The nanobody in this exercise covers a patch of the Sutterellaceae antitoxin HicB where a strand with acidic residues nearby meets a largely hydrophobic helical face. All structures and binding effects here are computed, and however plausible they look, none has been measured.

Target sequence: MFYGLKTEVVDGKVMCTCRDIPECVYDAPTVEEGEKFAAQAFPAALELFYRRKRAIIPLPSPLQEGEIPIRVPTRVQGKILLWNYMIENRYRLSDLSRLLNISATQVQRFVDLSKDGASMEAIDDALDVLGAHFTLTLQKR

Starting nanobody, numbered sequentially along the chain like the target: QVQLVETGGGLVQPGGSLRLSCTASGFIYSFNFMTWYRQAPGKQRELVAVIASRSGATNYTDSVRGRFTISRDNTKNMVYLQMNSLKPEDTAVYYCNVSFSSSWGQGTQVTVSS

Computed backbone of the complex, before any changes:
């Protein structure tokens, strides 16, 4: 899962934007620093302005020419998909806590994009009790 | 180097209001979020509110939603937290921050005494 970083030089600074995450707009001194910051800024914006608002997390659109691909770690991808599935099907975190017999603090780690914790297997097990599963595809490039 | 100064704290009765201010100075080329945190005695520092500096988008932790309002003044490099309907559980030291900064100000004490 890759979000597209768009860069534009404005007044000697690099303006950084993401089409799929309109809340994430910032300046950087160079393209390289803008790209480095995007790796933490994009998951943070998704957590702060979508997941915590209990909204669907926007998935990346196909990359356009000139966009820099920003990789989302596989575990973060799994949390995004779990969260969107729960929202679409009107599941609450308390439902997941009950079905998995784990604390509210533990279930929060399954969906909070800023927290470490919850293995890919644990996230897939959470989907299983909600009637879904991951399938994995390897892409060579 | 980013410097952060929080002001506007004080002692207030339950149901009262306070407005906190944060001035950020130094070079802040890469920040995209301005945030308020708070830390009560014996507790971890927690997020209170965030504003995206360019888009103006906001969010709040559930316990303050509808009572607190974050805003910014880009012309003065300032961010504000308007706190209404204050409760004793809002008692804490309040800190502002910017997304790239590992620096913290001294904070401003808010005390809501019943």
């Amino acid at each position: 899962m890759f979000y597209g970083l768009k860069t534009e030089v404005v007044d000697g600074k690099v303006m950084c934007t993401c089409r799929d995450i309109p809340e994430c707009v910032y300046d950087a001194p160079t393209v390289e620093e803008g790209e480095k910051f995007a790796a933490q800024a994009f998951p943070a914006a998704l957590e702060l302005f979508y997941r915590r608002k209990r909204a669907i997390i926007p998935l990346p659109s196909p990359l356009q020419e000139g966009e820099i691909p920003i990789r989302v770690p596989t575990r973060v991808q799994g949390k995004i998909l779990l969260w969107n599935y729960m929202i679409e099907n009107r599941y609450r975190l308390s439902d997941l806590s009950r079905l998995l017999n784990i604390s509210a603090t533990q279930v929060q780690r399954f969906v909070d994009l800023s927290k470490d914790g919850a293995s890919m297997e644990a996230i897939d097990d959470a989907l299983d009790v909600l009637g879904a599963h991951f399938t994995l595809t390897l892409q060579k490039r | 180097q980013v410097q952060l100064v929080e002001t506007g704290g004080g002692l207030v009765q339950p149901g009262g209001s306070l407005r906190l201010s944060c001035t950020a100075s130094g070079f802040i080329y890469s920040f995209n979020f301005m945030t308020w945190y708070r830390q009560a005695p014996g507790k971890q520092r927690e997020l209170v509110a965030v504003i995206a500096s360019r888009s103006g988008a906001t969010n709040y932790t559930d316990s303050v939603r509808g009572r607190f309002t974050i805003s910014r003044d880009n012309t003065k490099n300032m961010v504000y937290l308007q706190m209404n309907s204050l409760k004793p559980e809002d008692t804490a030291v309040y800190y502002c921050n910017v997304s790239f900064s590992s620096s913290w100000g001294q904070g401003t004490q808010v005390t809501v005494s019943s």

At the outset, the binder's CDR1 and CDR2 reach the target's strand around Val25 to Asp27 and its helical residues Phe37, Leu48 and Phe49. Each trial alters the current lead, which is initially this starting design.

Q: In trial 1, is the variant with F31I and R54Y predicted to bind better than, worse than or the same as the current lead?

A: Better, and both substitutions are carried forward. In CDR2, the binder's Arg54 lay against the target's Val25 and formed a salt bridge with Asp27. Tyr54 hydrogen-bonds to Asp27 instead and spreads its ring over Met15, Val25 and Tyr26. In CDR1, Phe31 had no lasting contact, and Ile31 only grazes the strand. The tyrosine's broader packing is the likelier cause, though the two changes are not separated.

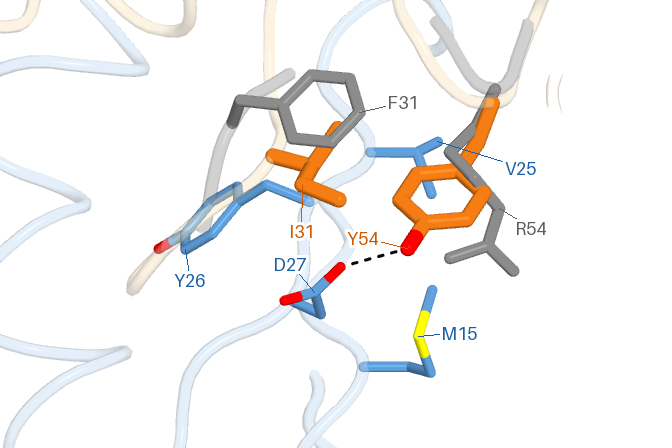
R54Y and F31I beside the target's Met15, Val25, Tyr26 and Asp27, with old side chains gray, new ones orange and target residues blue. The close-ups each come from a single predicted structure, whose polar contacts are dashed; the text follows the consensus of the predictions, so the two can differ.

Q: Is predicted binding better after Y29F and F33L in trial 2, or not?

A: Not. It is far worse. In CDR1, Tyr29 rested on the target's Pro29, whereas Phe29 finds no stable partner. Phe33 lay against the target's Ala45, Leu48 and Phe49, but the smaller Leu33 merely brushes Glu23, Val25 and Phe49. The binder also shifts, and either substitution could be responsible.

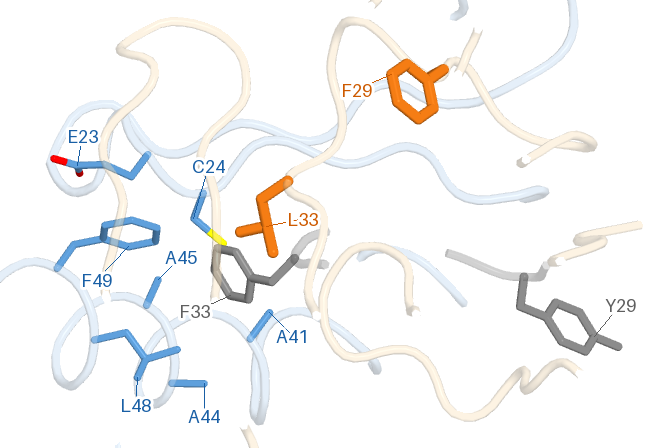
F33L and Y29F, with target residues including Ala45, Leu48 and Phe49.

Q: Good or bad for predicted binding: S55D with T58I, in trial 3?

A: Very bad. The model cannot place this variant reliably. In CDR2, Ser55 lightly touched the target's Pro22 and Glu23, and Thr58 made a backbone hydrogen bond to Lys53. An aspartate might be repelled by Glu23, but its effect is not isolated.

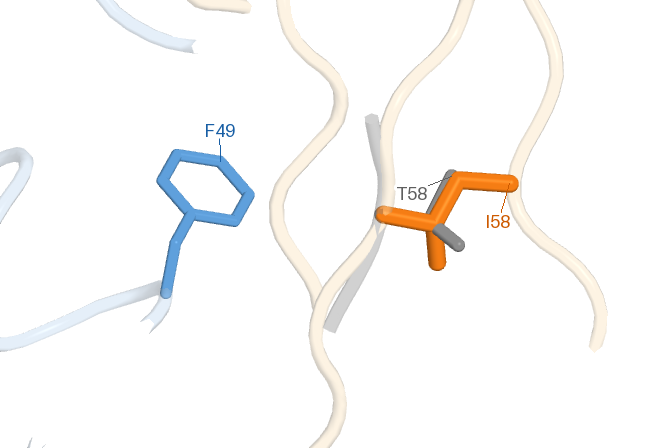
T58I overlaid on the earlier pose, with the target's Phe49.

Q: In trial 4, is the A57F variant expected to outperform the current lead at binding?

A: No, it underperforms badly, with no dependable binding position. Ala57 in CDR2 nestled against the target's Glu23 and Phe49, where there is probably room for a methyl group but not a ring.

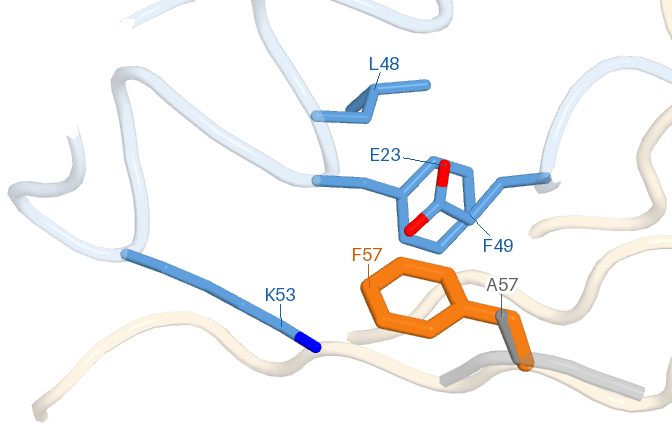
A57F overlaid on the earlier pose, with the target's Glu23, Leu48, Phe49 and Lys53.

Q: Would Y54F and S99G, in trial 5, help or hurt the modelled interaction?

A: Hurt, severely, leaving the binder's placement uncertain. Phenylalanine lacks the hydroxyl that Tyr54 can offer the target's Asp27. Ser99 in CDR3 only skimmed the target's Phe37, but glycine could loosen that loop, so the hydroxyl cannot take all the blame.

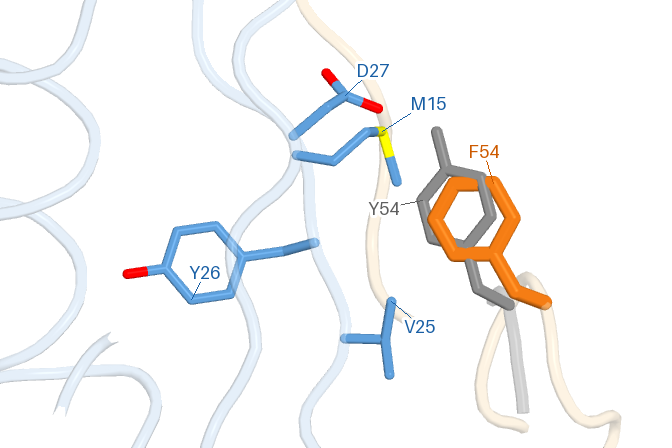
Y54F overlaid on the earlier pose, with the target's Met15, Val25, Tyr26 and Asp27.

Q: With Y54I and F100G in trial 6, is predicted binding better than, worse than or the same as the current lead's?

A: Worse. The binder's Ile54 still meets the target's Val25 and Tyr26 but gives up Met15 and the hydrogen bond to Asp27. In CDR3, Phe100 leaned on the target's Ala44, and glycine has no side chain to replace it. Both losses may contribute.

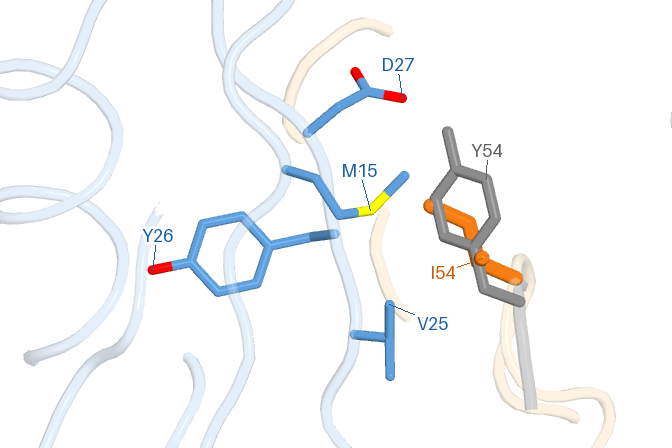
Y54I with the target's Met15, Val25, Tyr26 and Asp27.

Q: Is computed binding better after S99Y in trial 7, or not?

A: Better, yes, and this variant becomes the current lead. Where the binder's Ser99 hardly reached the target's Phe37, Tyr99 lies against Ala44 and Leu48 on the helix. Covering that nonpolar surface apparently outweighs the loss of the contacts that the binder's Ser30 made with Asp27 and Phe37.

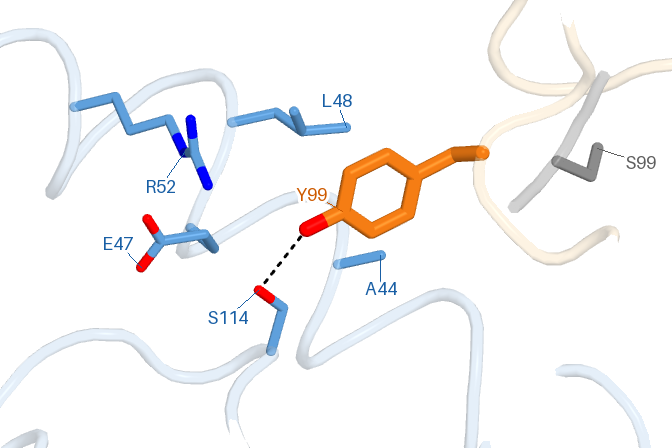
S99Y, with the old binder overlaid on the new pose, beside the target's Ala44, Glu47, Leu48, Arg52 and Ser114.

Q: Good or bad for expected binding: A57G with F100A, in trial 8?

A: Very bad. The binder's Phe100 now spans the target's Phe37, Gln40, Ala41 and Ala44, and alanine holds none of them. Gly57 loses the alanine's contact with Glu23 and only grazes Phe49. A few contacts form elsewhere, but they do not seem to repay the packing lost at these two sites.

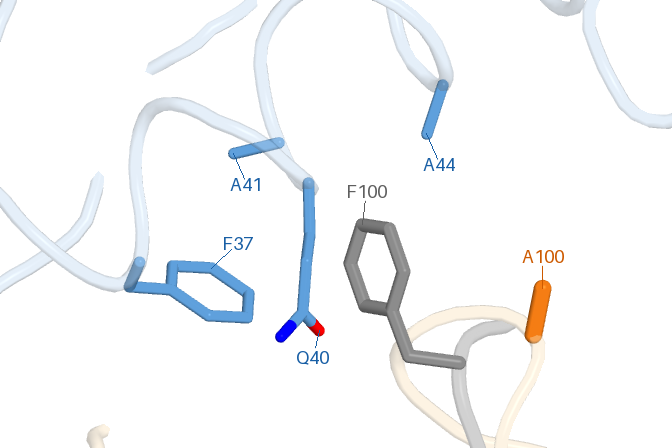
F100A with the target's Phe37, Gln40, Ala41 and Ala44.

Q: In trial 9, is the F33P variant predicted to outperform the current lead at binding?

A: No, it falls far short and cannot be positioned with confidence. The binder's Phe33 sat among the target's Ala44, Ala45, Leu48 and Phe49. Proline removes a ring well suited to that hydrophobic surface and may also distort CDR1.

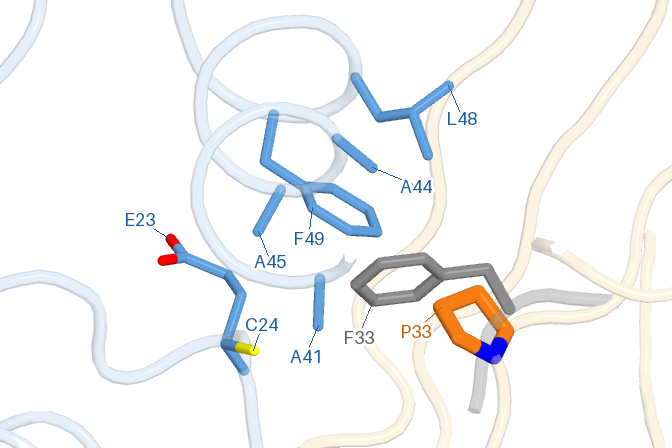
F33P overlaid on the earlier pose, with target residues including Ala44, Ala45, Leu48 and Phe49.

Q: Would Y54S, in trial 10, help or hurt the predicted interaction?

A: Hurt, greatly. Of the four target residues that the binder's Tyr54 covered, serine keeps only Val25, and the neighboring Ser55 and Ala57 lose hold of the target's Glu23. A hydroxyl seems to be of little use here without the ring that provides reach and packing.

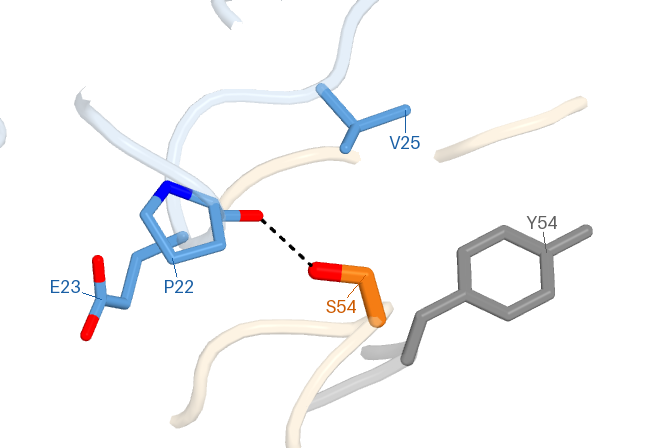
Y54S, with the old binder overlaid on the new pose, beside the target's Pro22, Glu23 and Val25.

Q: In trial 11, is the T58L variant modelled as binding better than, worse than or the same as the current lead?

A: Far worse. The binder's Thr58 hydrogen-bonded through its backbone to the target's Lys53, whereas Leu58 makes only glancing contact with Phe49 and Lys53. Leucine has the same backbone atoms, so the effect may be indirect, through the shape of CDR2.

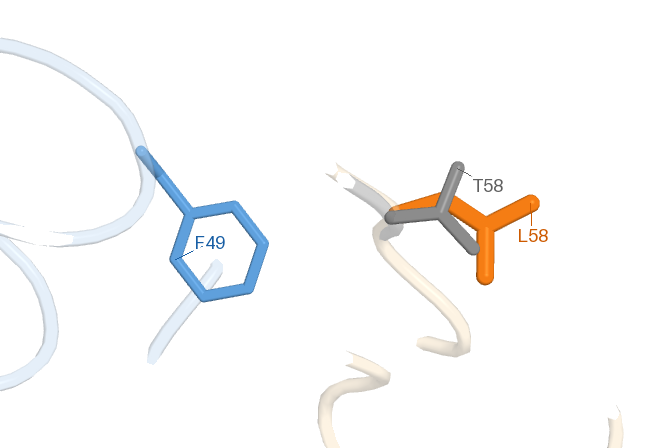
T58L with the target's Phe49.

Q: Is predicted binding better after Y29V in trial 12, or not?

A: Not. It is much worse, and no reliable arrangement emerges. The binder's Tyr29 bridged the target's Pro29 and Phe37, and valine is probably too short to do so.

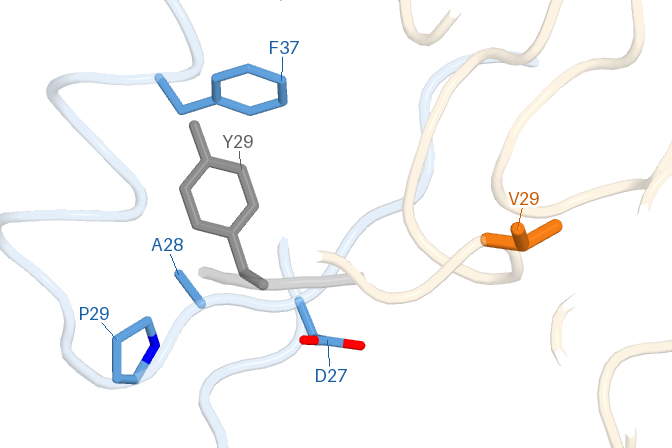
Y29V overlaid on the earlier pose, with the target's Asp27, Ala28, Pro29 and Phe37.

Q: Good or bad for computed binding: A52N with S53T, in trial 13?

A: Good, and both CDR2 substitutions join the current lead. Ala52 simply rested on the target's Phe49. Asn52 keeps that contact and adds hydrogen bonds to the backbone of Glu23 and Val25, a job that suits its amide group. Neither Ser53 nor Thr53 engages the target consistently, so the asparagine is the more plausible source of the gain, though it is not tested alone.

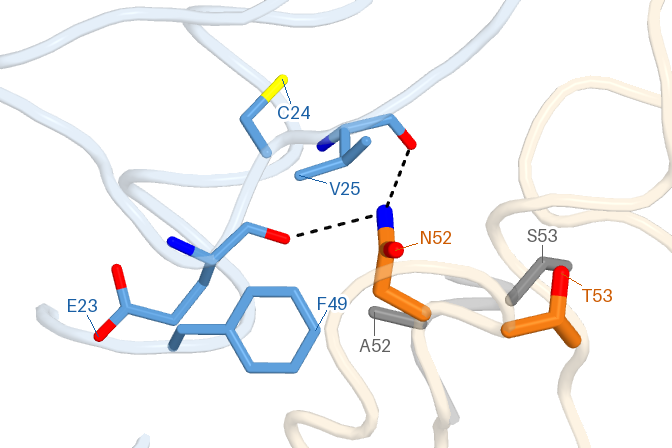
A52N and S53T with the target's Glu23, Cys24, Val25 and Phe49.

Q: In trial 14, is the variant with I28V and S55W expected to outperform the current lead at binding?

A: No, it does far worse, and the model settles on no trustworthy placement. The binder's Ser55 now hydrogen-bonds to the backbone of the target's Glu23 and fits against Glu23 and Val25, a site that tryptophan probably overcrowds. Shortening Ile28 in CDR1, which touched the target's Pro29, may also matter.

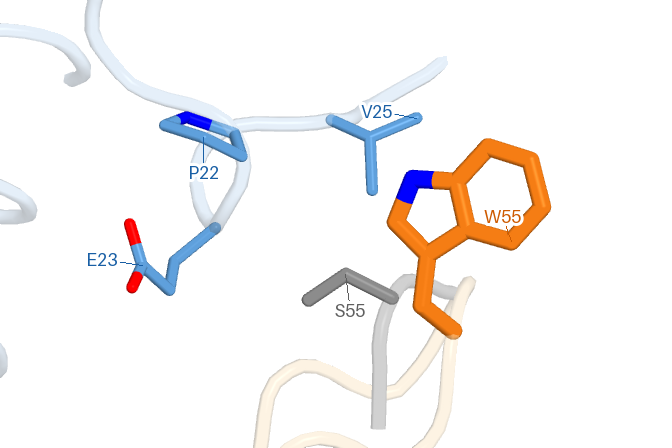
S55W with the target's Pro22, Glu23 and Val25.

Q: Would S55T, in trial 15, help or hurt the modelled interaction?

A: Hurt, and by a lot. The binder's Thr55 retains the target's Val25 but loses both the packing and the hydrogen bond at Glu23. The binder's Phe33 and Asn52 also part from Phe49. Even one extra methyl group appears to upset the fit.

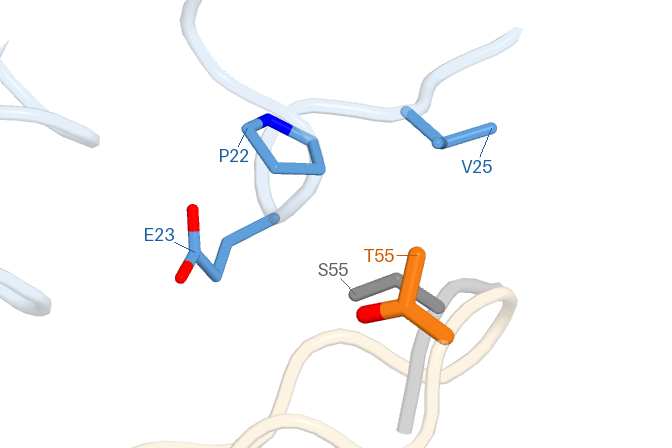
S55T with the target's Pro22, Glu23 and Val25.

Q: With V50I and A57Y in trial 16, is predicted binding better than, worse than or the same as the current lead's?

A: Far worse, with no credible binding position. In CDR2, Val50 sat against the target's Leu48 and Phe49, and Ala57 against Glu23 and Phe49. Both substitutions add bulk around Phe49. The result with A57F makes the tyrosine suspect, while the isoleucine's effect remains unknown.

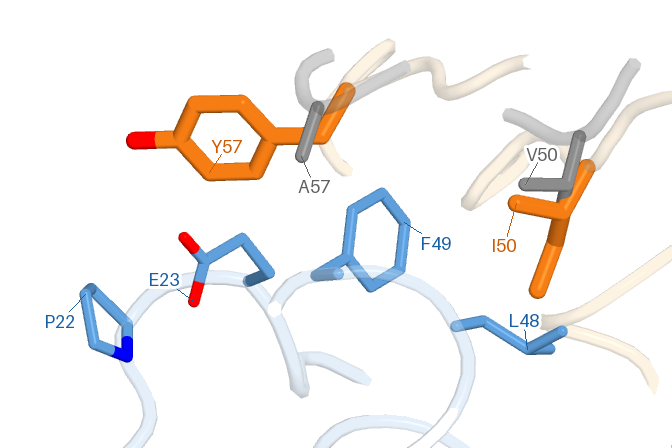
A57Y and V50I overlaid on the earlier pose, with the target's Pro22, Glu23, Leu48 and Phe49.

Q: Is expected binding better after T58K in trial 17, or not?

A: Not. It is far worse. The binder's Lys58 keeps no lasting contact, so the backbone hydrogen bond to the target's Lys53 disappears, and the binder's Phe33 leaves Ala41. Charge repulsion could contribute, but neutral leucine also fares poorly, which suggests that threonine supports the local backbone shape.

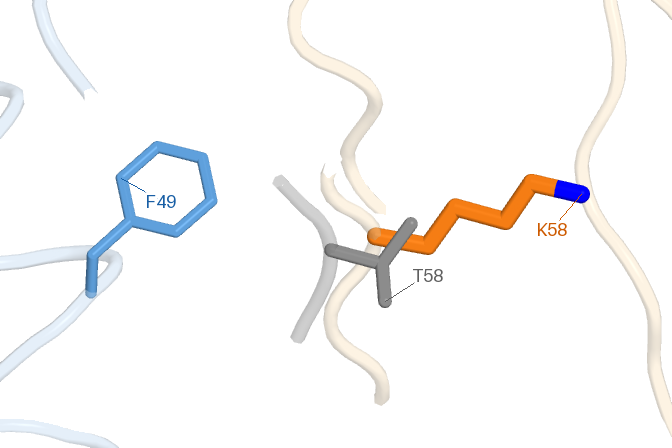
T58K with the target's Phe49.

The best design overall is the one from trial 13, carrying F31I, A52N, S53T, R54Y and S99Y. It is predicted to bind far better than the starting nanobody, and its interface is modelled with confidence.

Final sequence: QVQLVETGGGLVQPGGSLRLSCTASGFIYSINFMTWYRQAPGKQRELVAVINTYSGATNYTDSVRGRFTISRDNTKNMVYLQMNSLKPEDTAVYYCNVYFSSSWGQGTQVTVSS

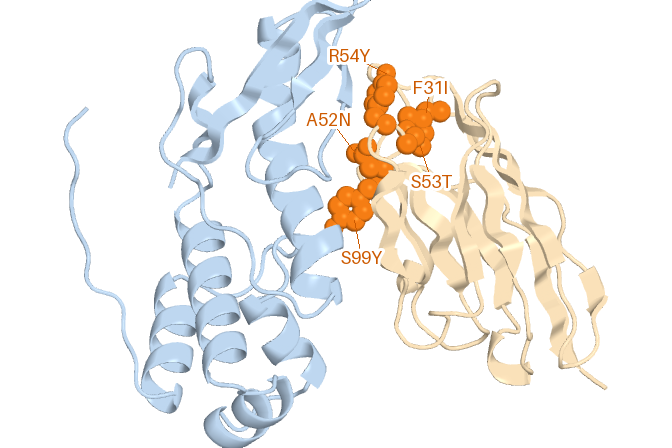
The whole final complex, with the target pale blue, the binder pale orange and the side chains that differ from the start as orange spheres.

Along the target's strand and adjoining loop, the predictions favor a binder with tyrosine at 54, covering Met15, Val25 and Tyr26 while hydrogen-bonding to Asp27, and with compact polar residues, Asn52 and Ser55, meeting the target's backbone. On the helical face they favor aromatics: the binder's Phe33 against Ala41 and Phe49, Tyr99 against Ala44 and Leu48, Phe100 against Phe37, Gln40 and Ala44, and Tyr29 bridging Pro29 and Phe37. The binder's Val50 and small Ala57 complete the packing around Phe49, while Thr58 holds the target's Lys53 through its backbone. The predictions argue against shrinking those aromatics, enlarging binder positions 55 or 57, or replacing Thr58 with a longer side chain.